User: The target is Centromere protein V from Thoracicalcarea: MRLRIVLRLDAEGKRKHKGGCDCGQVRYEVIAPTQVTAIECSCESCSKRQARYFPVPADQFRLVQGHGHLSTFGAGTARHSFCSTCGVQSFFIPAGGDNDVVGVMPHCLDPGTMKKVKTERRDASKSPPPSRAR

The starting antibody Fv, numbered sequentially along each chain, is: VH: QVQLKQSGPGLVQPSQSLSITCTVSGFSLTSYRVHWVRQSPGKGLEWLGVIRVSGSTSYNTPFTSRLSINKDNSKSQVFFKMNSLQSNDTAIYYCARAPPGVFWSLDYWGQGTLVTVSA VL: DILLTQSPVILSVSPGERVSFSCRASQSVEESLHWYQQRTNGSPRLLIKYASILESGIPSRFSGSGSGTDFTLSINSVESEDIADYYCQQHDFSSSTFGAGTKLELK

Computed backbone of the complex, before any changes:
């Protein structure tokens, strides 16, 4: 990464984070702040997955390995992806028709780059968060 | 039926501007990104930029000062404008759709617009 | 920018033969490599995404393999309709580059 790019990311409070599934077959990179607010939805579907995620613009998320190792499940307009070997959902596409956003599970990030994760609980019976990814 | 239809061929004088309209059908600009790519004998296929669902844009570095992409979701149209054309900008210009989520693959392309910059 | 080098420049084959196209990246692109076909006077057509995933509607005689820096597109039995130029494409977070292409022709 060129020095100018590194200095710009530092000035914006951003880093490249790495993450993935448990078995290592699904790997990704994401450009995001080092402090994020994760969404925890209380709906039955999200509760069954213990879903807690933060949204990122899709072009700041890069699946680097494991495209052929994902099992998928549609729930409404959301698209869920799971490692076909270990079952871990390390990211997904949130509902709402905005396809420029990827939901990233902060607990699936490698340690060392994310400094703080705040959790904002949301009731699924209310309007979803703004779907626009900046 | 997914389709991207581009405005017709253009003859452009040096240092003038190029404008191309890409009209889409069979999908919504509120759900899919649209990229622009050109093809020339000298440089082959060259990625120019993208307009996101949100309307934000990113441009390939050599074009940042002279390229502008806009859209009108209600008209299903994407507008490509490039300023200060020179003879080496002669190429076929394409709009192309990227699937949602984590994909950067370009699954449907327009028919192309041949742009000739006169000497 | 990441350079993609396609080889050979031209492949000459007889119908029914197996053919392979090479794309080599100047640095690792992991699985972020796609293959396109372009027939004479046509637009590019997506064949293979993420190195090995066949796009819907593409004949099963097409396949892709590789990861990192070395990638291969294969046609296991060439048909006359496969005569075209073939391009690889890589992308990262906000940019993309294409190879110079390989032309497939009949002997």
């Amino acid at each position: 990464m060129r020095l100018r790019i590194v200095l710009r990311l530092d000035a914006e409070g951003k880093r490249k984070h790495k993450g993935g599934c448990d078995c290592g077959q699904v790997r990704y990179e994401v450009i995001a702040p080092t402090q994020v607010t994760a969404i925890e939805c209380s709906c039955e579907s999200c509760s069954k997955r213990q879903a807690r995620y933060f949204p990122v613009p899709a072009d700041q998320f890069r699946l680097v390995q494991g495209h052929g190792h994902l099992s998928t499940f549609g729930a409404g307009t959301a698209r869920h992806s799971f490692c076909s070997t270990c079952g871990v959902q390390s990211f997904f596409i949130p509902a709402g028709g905005d396809n420029d956003v990827v939901g990233v599970m902060p607990h699936c990030l490698d340690p060392g780059t994310m400094k703080k994760v705040k959790t904002e609980r949301r009731d699924a019976s209310k309007s979803p968060p703004p779907s626009r990814a900046r | 039926q997914v389709q991207l239809k581009q405005s017709g061929p253009g003859l452009v004088q040096p240092s003038q501007s190029l404008s191309i309209t890409c009209t889409v059908s069979g999908f919504s600009l509120t759900s899919y990104r649209v990229h622009w790519v050109r093809q020339s004998p000298g440089k082959g296929l060259e990625w120019l930029g993208v307009i996101r669902v949100s309307g934000s844009t990113s441009y390939n570095t050599p074009f940042t000062s002279r390229l502008s992409i806009n859209k009108d979701n209600s008209k299903s149209q994407v507008f490509f404008k490039m300023n200060s054309l020179q003879s080496n900008d002669t190429a076929i210009y394409y709009c192309a759709r990227a699937p949602p989520g984590v994909f950067w693959s370009l699954d449907y392309w327009g028919q192309g617009t041949l742009v000739t910059v006169s000497a | 920018d990441i350079l993609l080098t396609q080889s050979p420049v031209i492949l000459s084959v007889s119908p029914g033969e197996r053919v392979s196209f090479s794309c080599r990246a100047s640095q690792s692109v992991e699985e972020s490599l796609h293959w396109y076909q372009q027939r004479t006077n046509g637009s590019p057509r997506l064949l293979i995404k993420y190195a090995s995933i066949l796009e819907s509607g593409i004949p099963s005689r097409f396949s892709g393999s590789g990861s990192g820096t070395d990638f291969t597109l294969s046609i296991n039995s060439v048909e006359s309709e496969d005569i075209a130029d073939y391009y690889c494409q890589q992308h990262d977070f906000s940019s993309s580059t294409f190879g110079a292409g390989t032309k497939l022709e009949l002997k």

Model: All structures and binding outcomes here are computed predictions, not measurements.

User: The first mutant is heavy R52E + light Y50W. Heavy R52 forms a salt bridge with target D59, and light Y50 rests against target H67. How would you characterise the impact on the bound state?

Model: It is predicted to be greatly destabilised, so the starting design remains the current lead. No reliable pose emerges. Glutamate plausibly repels target D59, though the bulkier tryptophan may also contribute.

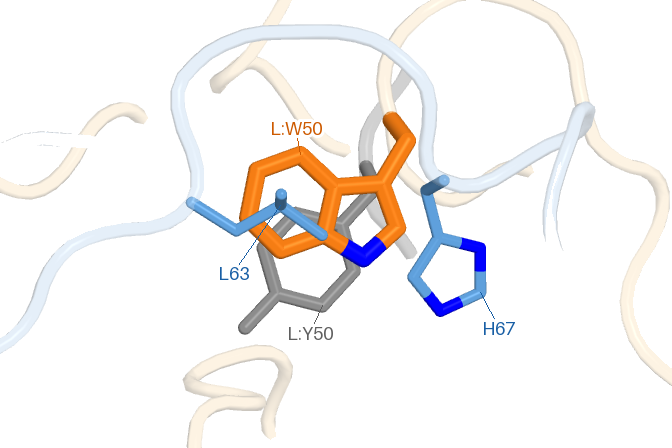
Light Y50W is shown with target L63 and H67, the old side chain gray, the new one orange and target residues blue. In every panel, a dashed line is a polar contact in that particular model; the description keeps to bonds found in a majority of the models.

User: Heavy R52K + light D92G changes the same arginine and an aspartate that grazes target R62. How does it stack up against the current lead?

Model: Roughly level in predicted binding, so it is not kept. Lysine preserves the bridge to target D59 and also meets target D100, suggesting that either positive side chain can serve here. The glycine remains peripheral.

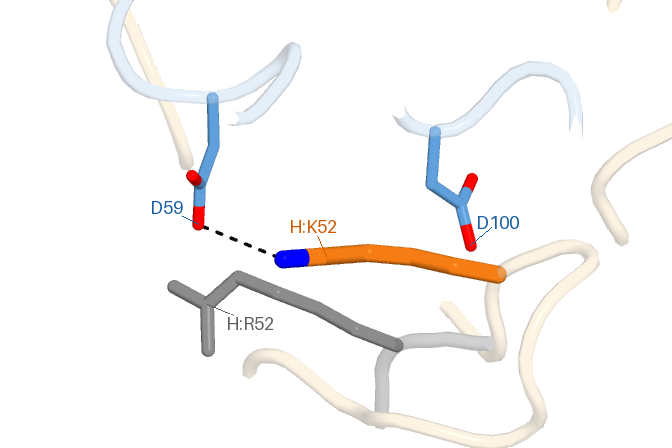
Heavy R52K is shown with target D59 and D100.

User: In heavy V53S + light S32I, the old valine touches target D100 and hydrogen-bonds to it through its backbone, while the old serine brushes target R62 and L63. Is weaker binding predicted?

Model: No, better binding is predicted, and this becomes the current lead. Light I32 packs against target R62 and V64. Heavy S53 keeps the backbone bond, and heavy S54 adds hydrogen bonds to target D100. Both fuller nonpolar packing and a small polar residue beside the acidic loop could help.

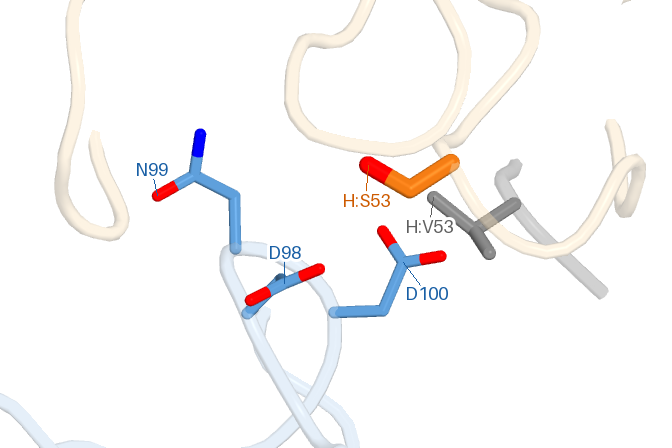
Heavy V53S is shown with target D98, N99 and D100.

User: Next is heavy G101L + light S94Y. The glycine backbone bonds to target N99, and the serine has no lasting contact. What happens to the bound state?

Model: It is predicted to be stabilised, and both mutations carry forward. Heavy L101 reaches target F91 and I93, while light Y94 lies against target I5 in a helix. Each probably buries hydrophobic surface that the small residues leave exposed, though their contributions cannot be separated.

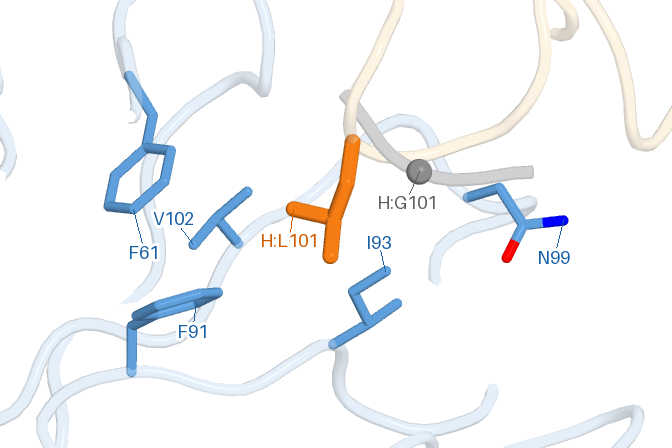
Heavy G101L is shown with target F61, F91, I93, N99 and V102.

User: How does heavy S53T + light D92T compare with the current lead? The serine hydrogen-bonds with target D98 and D100, and the aspartate only skims target M1 and R62.

Model: Modelled binding is about level, so the lead stays. Heavy T53 contacts target D98 and D100 and hydrogen-bonds to the latter, while light T92 hardly reaches target R62. Threonine seems to be another small hydroxyl residue that this loop accepts.

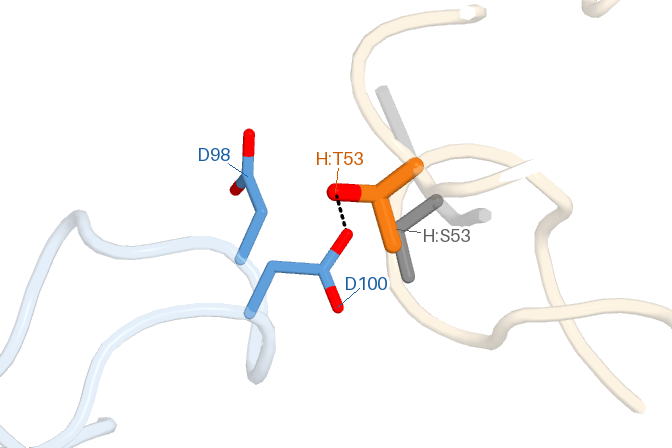
Heavy S53T is shown with target D98 and D100.

User: Heavy P100D + light D92L replaces a proline resting on target N99 and that same peripheral aspartate. Should one expect it to bind less well?

Model: Yes, much weaker binding is expected, and it is dropped. Without a dependable pose, contacts cannot explain why. Losing proline may loosen heavy CDR3, and the added negative charge may suit target D98 and D100 poorly.

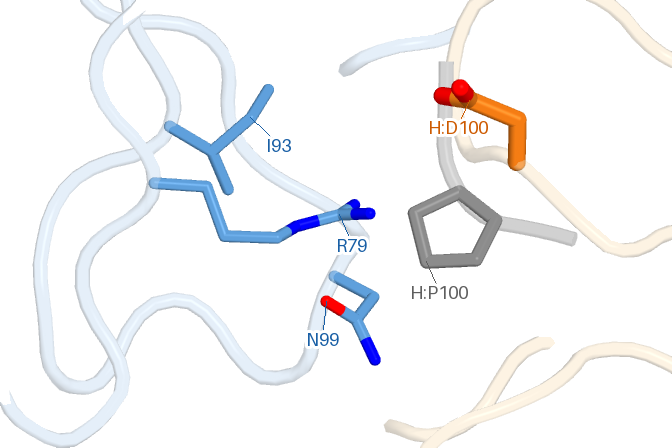
Heavy P100D is shown with target R79, I93 and N99.

User: With light Y50V + light F93I, the original tyrosine touches target H67, and the phenylalanine spans target E29, I31, Q60, F61 and R62. How is the bound state affected?

Model: It is strongly destabilised in the prediction, leaving the lead unchanged. The antibody cannot be placed with confidence. Smaller branched side chains probably cannot cover what the flat rings cover, but either loss could dominate.

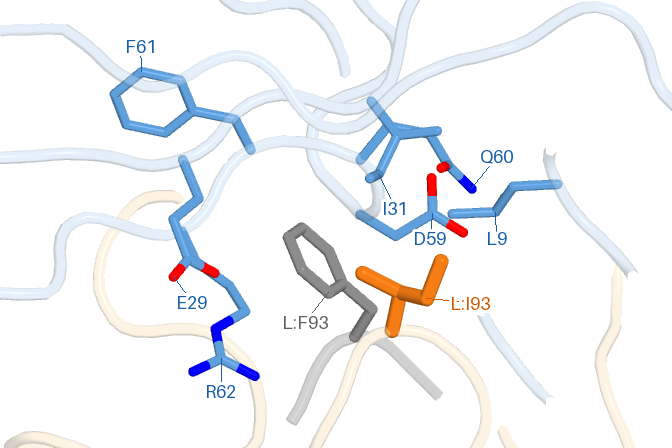
Light F93I is shown with target L9, E29, I31, D59, Q60, F61 and R62.

User: Consider heavy S31R + heavy F103L + light S95T. Heavy S31 bonds through its backbone to target N99, heavy F103 touches target A58, and light S95 has no stable partner. Where does this stand against the lead?

Model: Ahead of it in predicted binding, making it the current lead. Each new residue behaves much like its predecessor, and heavy L101 loses target I93, so the contacts do not explain the gain. Arginine might complement the nearby acidic loop at a distance.

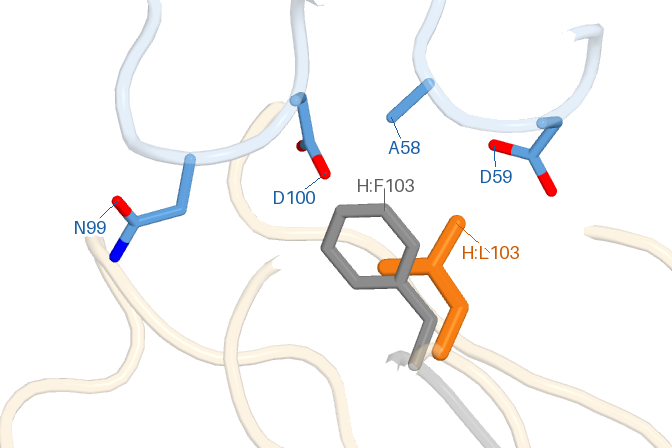
Heavy F103L is shown with target A58, D59, N99 and D100.

User: Heavy R31S + heavy L103F + light H91L reverts the residues facing target N99 and A58, and replaces a histidine whose backbone bonds to target R62. Is weaker binding expected?

Model: Yes, weaker binding is predicted, and the lead holds. The backbone bonds survive, but heavy F103 only grazes target A58 and F61. Heavy L101 also loses target F61, and light Y94 loses target I5. Looser packing may be responsible, with no single mutation clearly to blame.

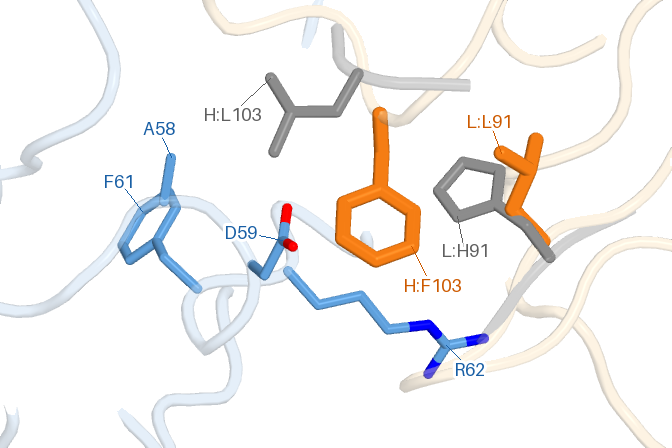
Heavy L103F + light H91L is shown with target A58, D59, F61 and R62.

User: What does heavy R52Y + heavy L101F + light D92W do to the bound state? In the current lead, the arginine pairs with target D59, the leucine contacts target F61 and F91, and the aspartate pairs with target R2.

Model: It is predicted to be greatly destabilised, and the mutant is set aside. In a different pose, heavy Y52 hydrogen-bonds to target D59, heavy F101 meets target F61, L63, I93 and V102, and light W92 touches target I31. The new packing apparently cannot make up for the lost salt bridges and altered fit.

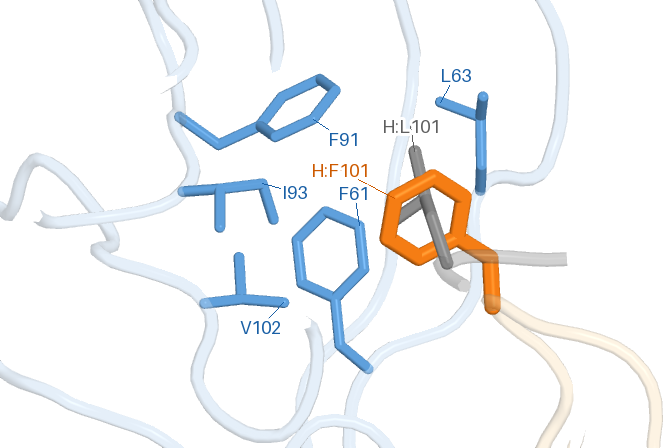
Heavy L101F is shown with target F61, L63, F91, I93 and V102.

User: Heavy R31Y + heavy S53K replaces the arginine backbone-bonded to target N99 and the serine bonded to target D98 and D100. How does it measure up to the lead?

Model: Far behind in computed binding, so neither mutation stays. Tyrosine touches target N99 without the bond. Lysine gains a salt bridge to target D98 but gives up the hydrogen bonds to target D100, and heavy L101 leaves target F61 and F91. Extra bulk at this loop may disturb the neighbouring packing.

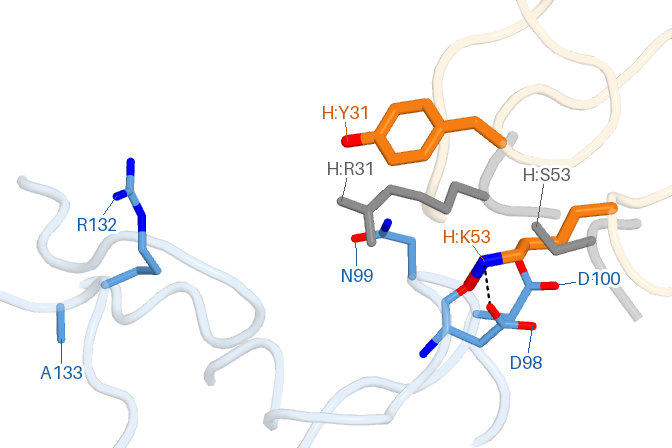
Heavy S53K + heavy R31Y is shown with target D98, N99, D100, R132 and A133.

User: Would one expect heavy L101V + light K49T + light F93T to bind less well? The leucine sits on target F61 and F91, the framework lysine brushes target H67, and the phenylalanine covers the patch around target I31 and F61.

Model: Yes, far weaker binding is expected, and the lead is retained. Heavy V101 touches target A58 instead, light T49 has no persistent contact, and light T93 merely skims target D59, Q60 and R62. The residues at heavy 101 and light 93 are probably too short to fill their sites.

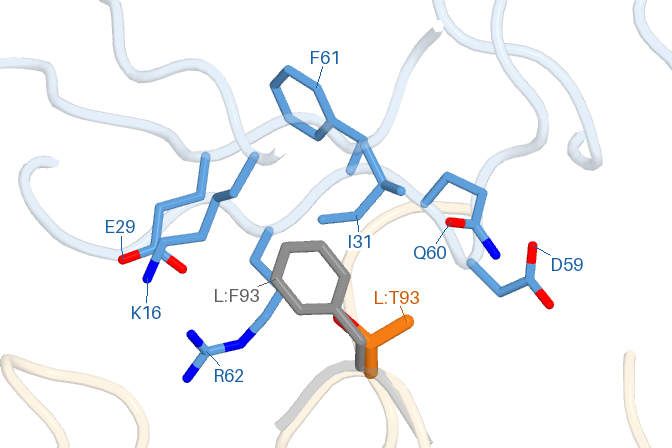
Light F93T is shown with target K16, E29, I31, D59, Q60, F61 and R62.

User: In heavy R52Q + light Y94A, the original arginine bridges to target D59, and the tyrosine leans on target I5 and R8. What is the impact on the bound state?

Model: The prediction is a large destabilisation, so the mutant is discarded. Glutamine scarcely reaches target D59 or D100, and alanine loses the helix. Removing a charge pair and removing aromatic packing could both be costly.

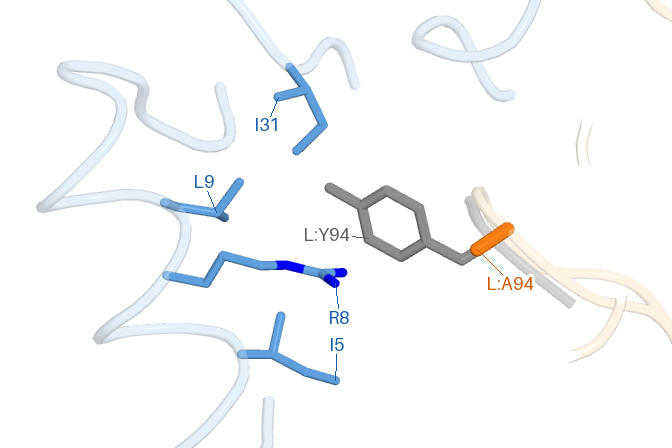
Light Y94A is shown with target I5, R8, L9 and I31.

User: Light E30R + light Y50G changes residues lying against target V64 and H67, respectively. How does it fare against the lead?

Model: It falls far behind in modelled binding and is not adopted. Arginine keeps target V64 and adds a hydrogen bond to target Q65, but glycine all but loses target H67. The missing ring is a plausible cause, although the charge reversal may matter too.

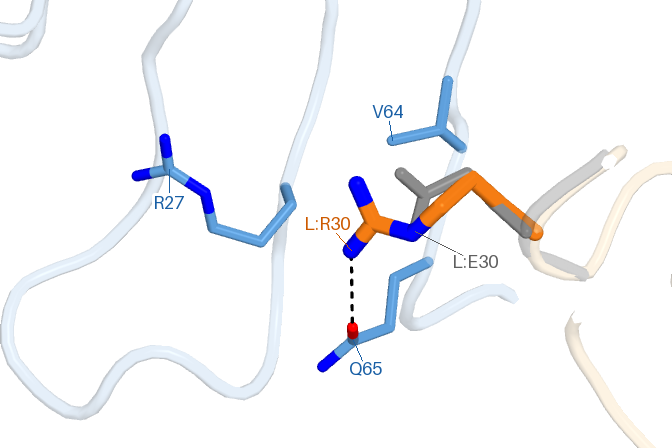
Light E30R is shown with target R27, V64 and Q65.

User: For heavy R33S + heavy S53R, the old arginine bridges to target D59 and D100, and the old serine bonds with target D98 and D100. Would weaker binding be expected?

Model: Yes, binding is predicted to weaken, and the lead stands. Heavy R53 pairs with target D100 while heavy S33 disengages. The pose shifts, and heavy R52 loses its bridge to target D59. Where the positive charge sits appears to matter, since the net charge is unchanged.

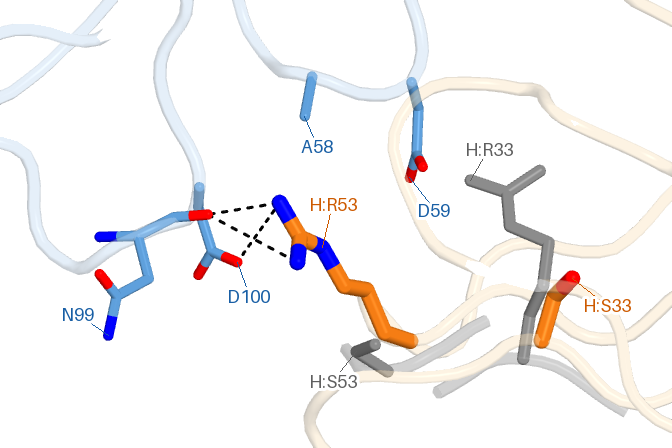
Heavy S53R + heavy R33S is shown with target A58, D59, N99 and D100, the old binder overlaid on the new pose.

User: Heavy S53R + light E30R replaces that same serine and the glutamate beside target V64. How would you characterise the bound state?

Model: It is predicted to be strongly destabilised, so the lead is unchanged. Heavy R53 bridges to target D100, but heavy R33 loses that partner. Light R30 still contacts target V64 and bonds to target Q65, yet lies close to target R27. The mutant seems to trade one salt bridge for another while adding repulsion.

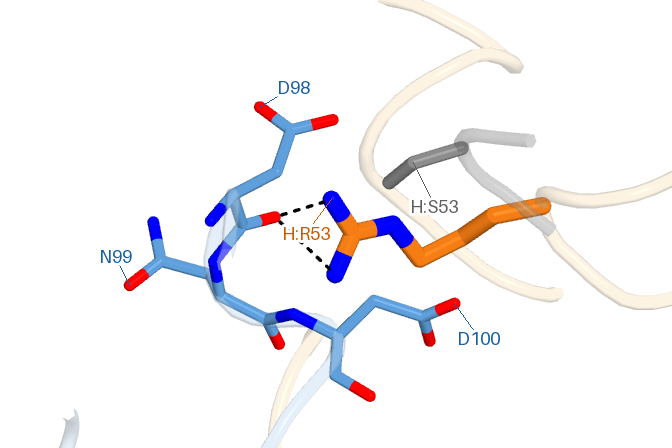
Heavy S53R is shown with target D98, N99 and D100.

User: Which design is best overall?

Model: The current lead, carrying heavy S31R + V53S + G101L + F103L and light S32I + S94Y + S95T. It is predicted to bind far better than the start, with a confidently modelled interface.

Its sequence is: VH: QVQLKQSGPGLVQPSQSLSITCTVSGFSLTRYRVHWVRQSPGKGLEWLGVIRSSGSTSYNTPFTSRLSINKDNSKSQVFFKMNSLQSNDTAIYYCARAPPLVLWSLDYWGQGTLVTVSA VL: DILLTQSPVILSVSPGERVSFSCRASQSVEEILHWYQQRTNGSPRLLIKYASILESGIPSRFSGSGSGTDFTLSINSVESEDIADYYCQQHDFYTSTFGAGTKLELK

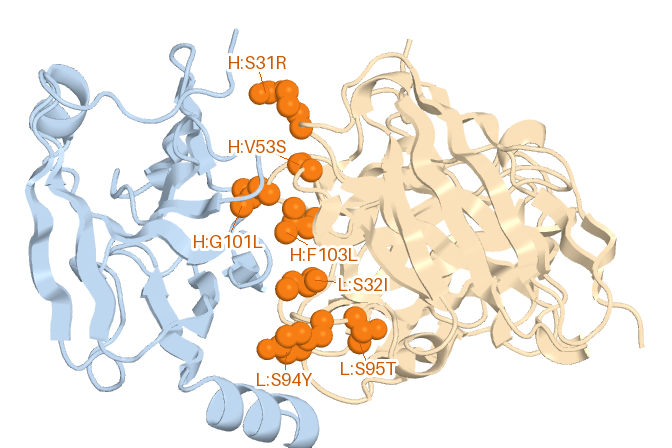
The final complex is shown with the target pale blue, the binder pale orange and side chains differing from the start as orange spheres.

User: What does this target want from a binder?

Model: The predictions favor positive charges at heavy 33 and 52, facing target D59 and D100, with a small hydroxyl residue at heavy 53 and proline at heavy 100 along the acidic loop. They favor leucine at heavy 101 against target F61 and F91, and isoleucine at light 32 against target V64, whose backbone also bonds to light E31. Aromatic rings suit light 93 on the patch around target I31 and F61, light 94 on the helix, and light 50 on target H67. Heavy R31, heavy L103 and light T95 are favored as a group.

They disfavor acidic residues at heavy 52 or 100, neutral ones at heavy 52, long basic ones at heavy 53, arginine at light 30 near target R27, and shrinking those light-chain rings. Because every mutant combines mutations, each preference at a single position remains an inference.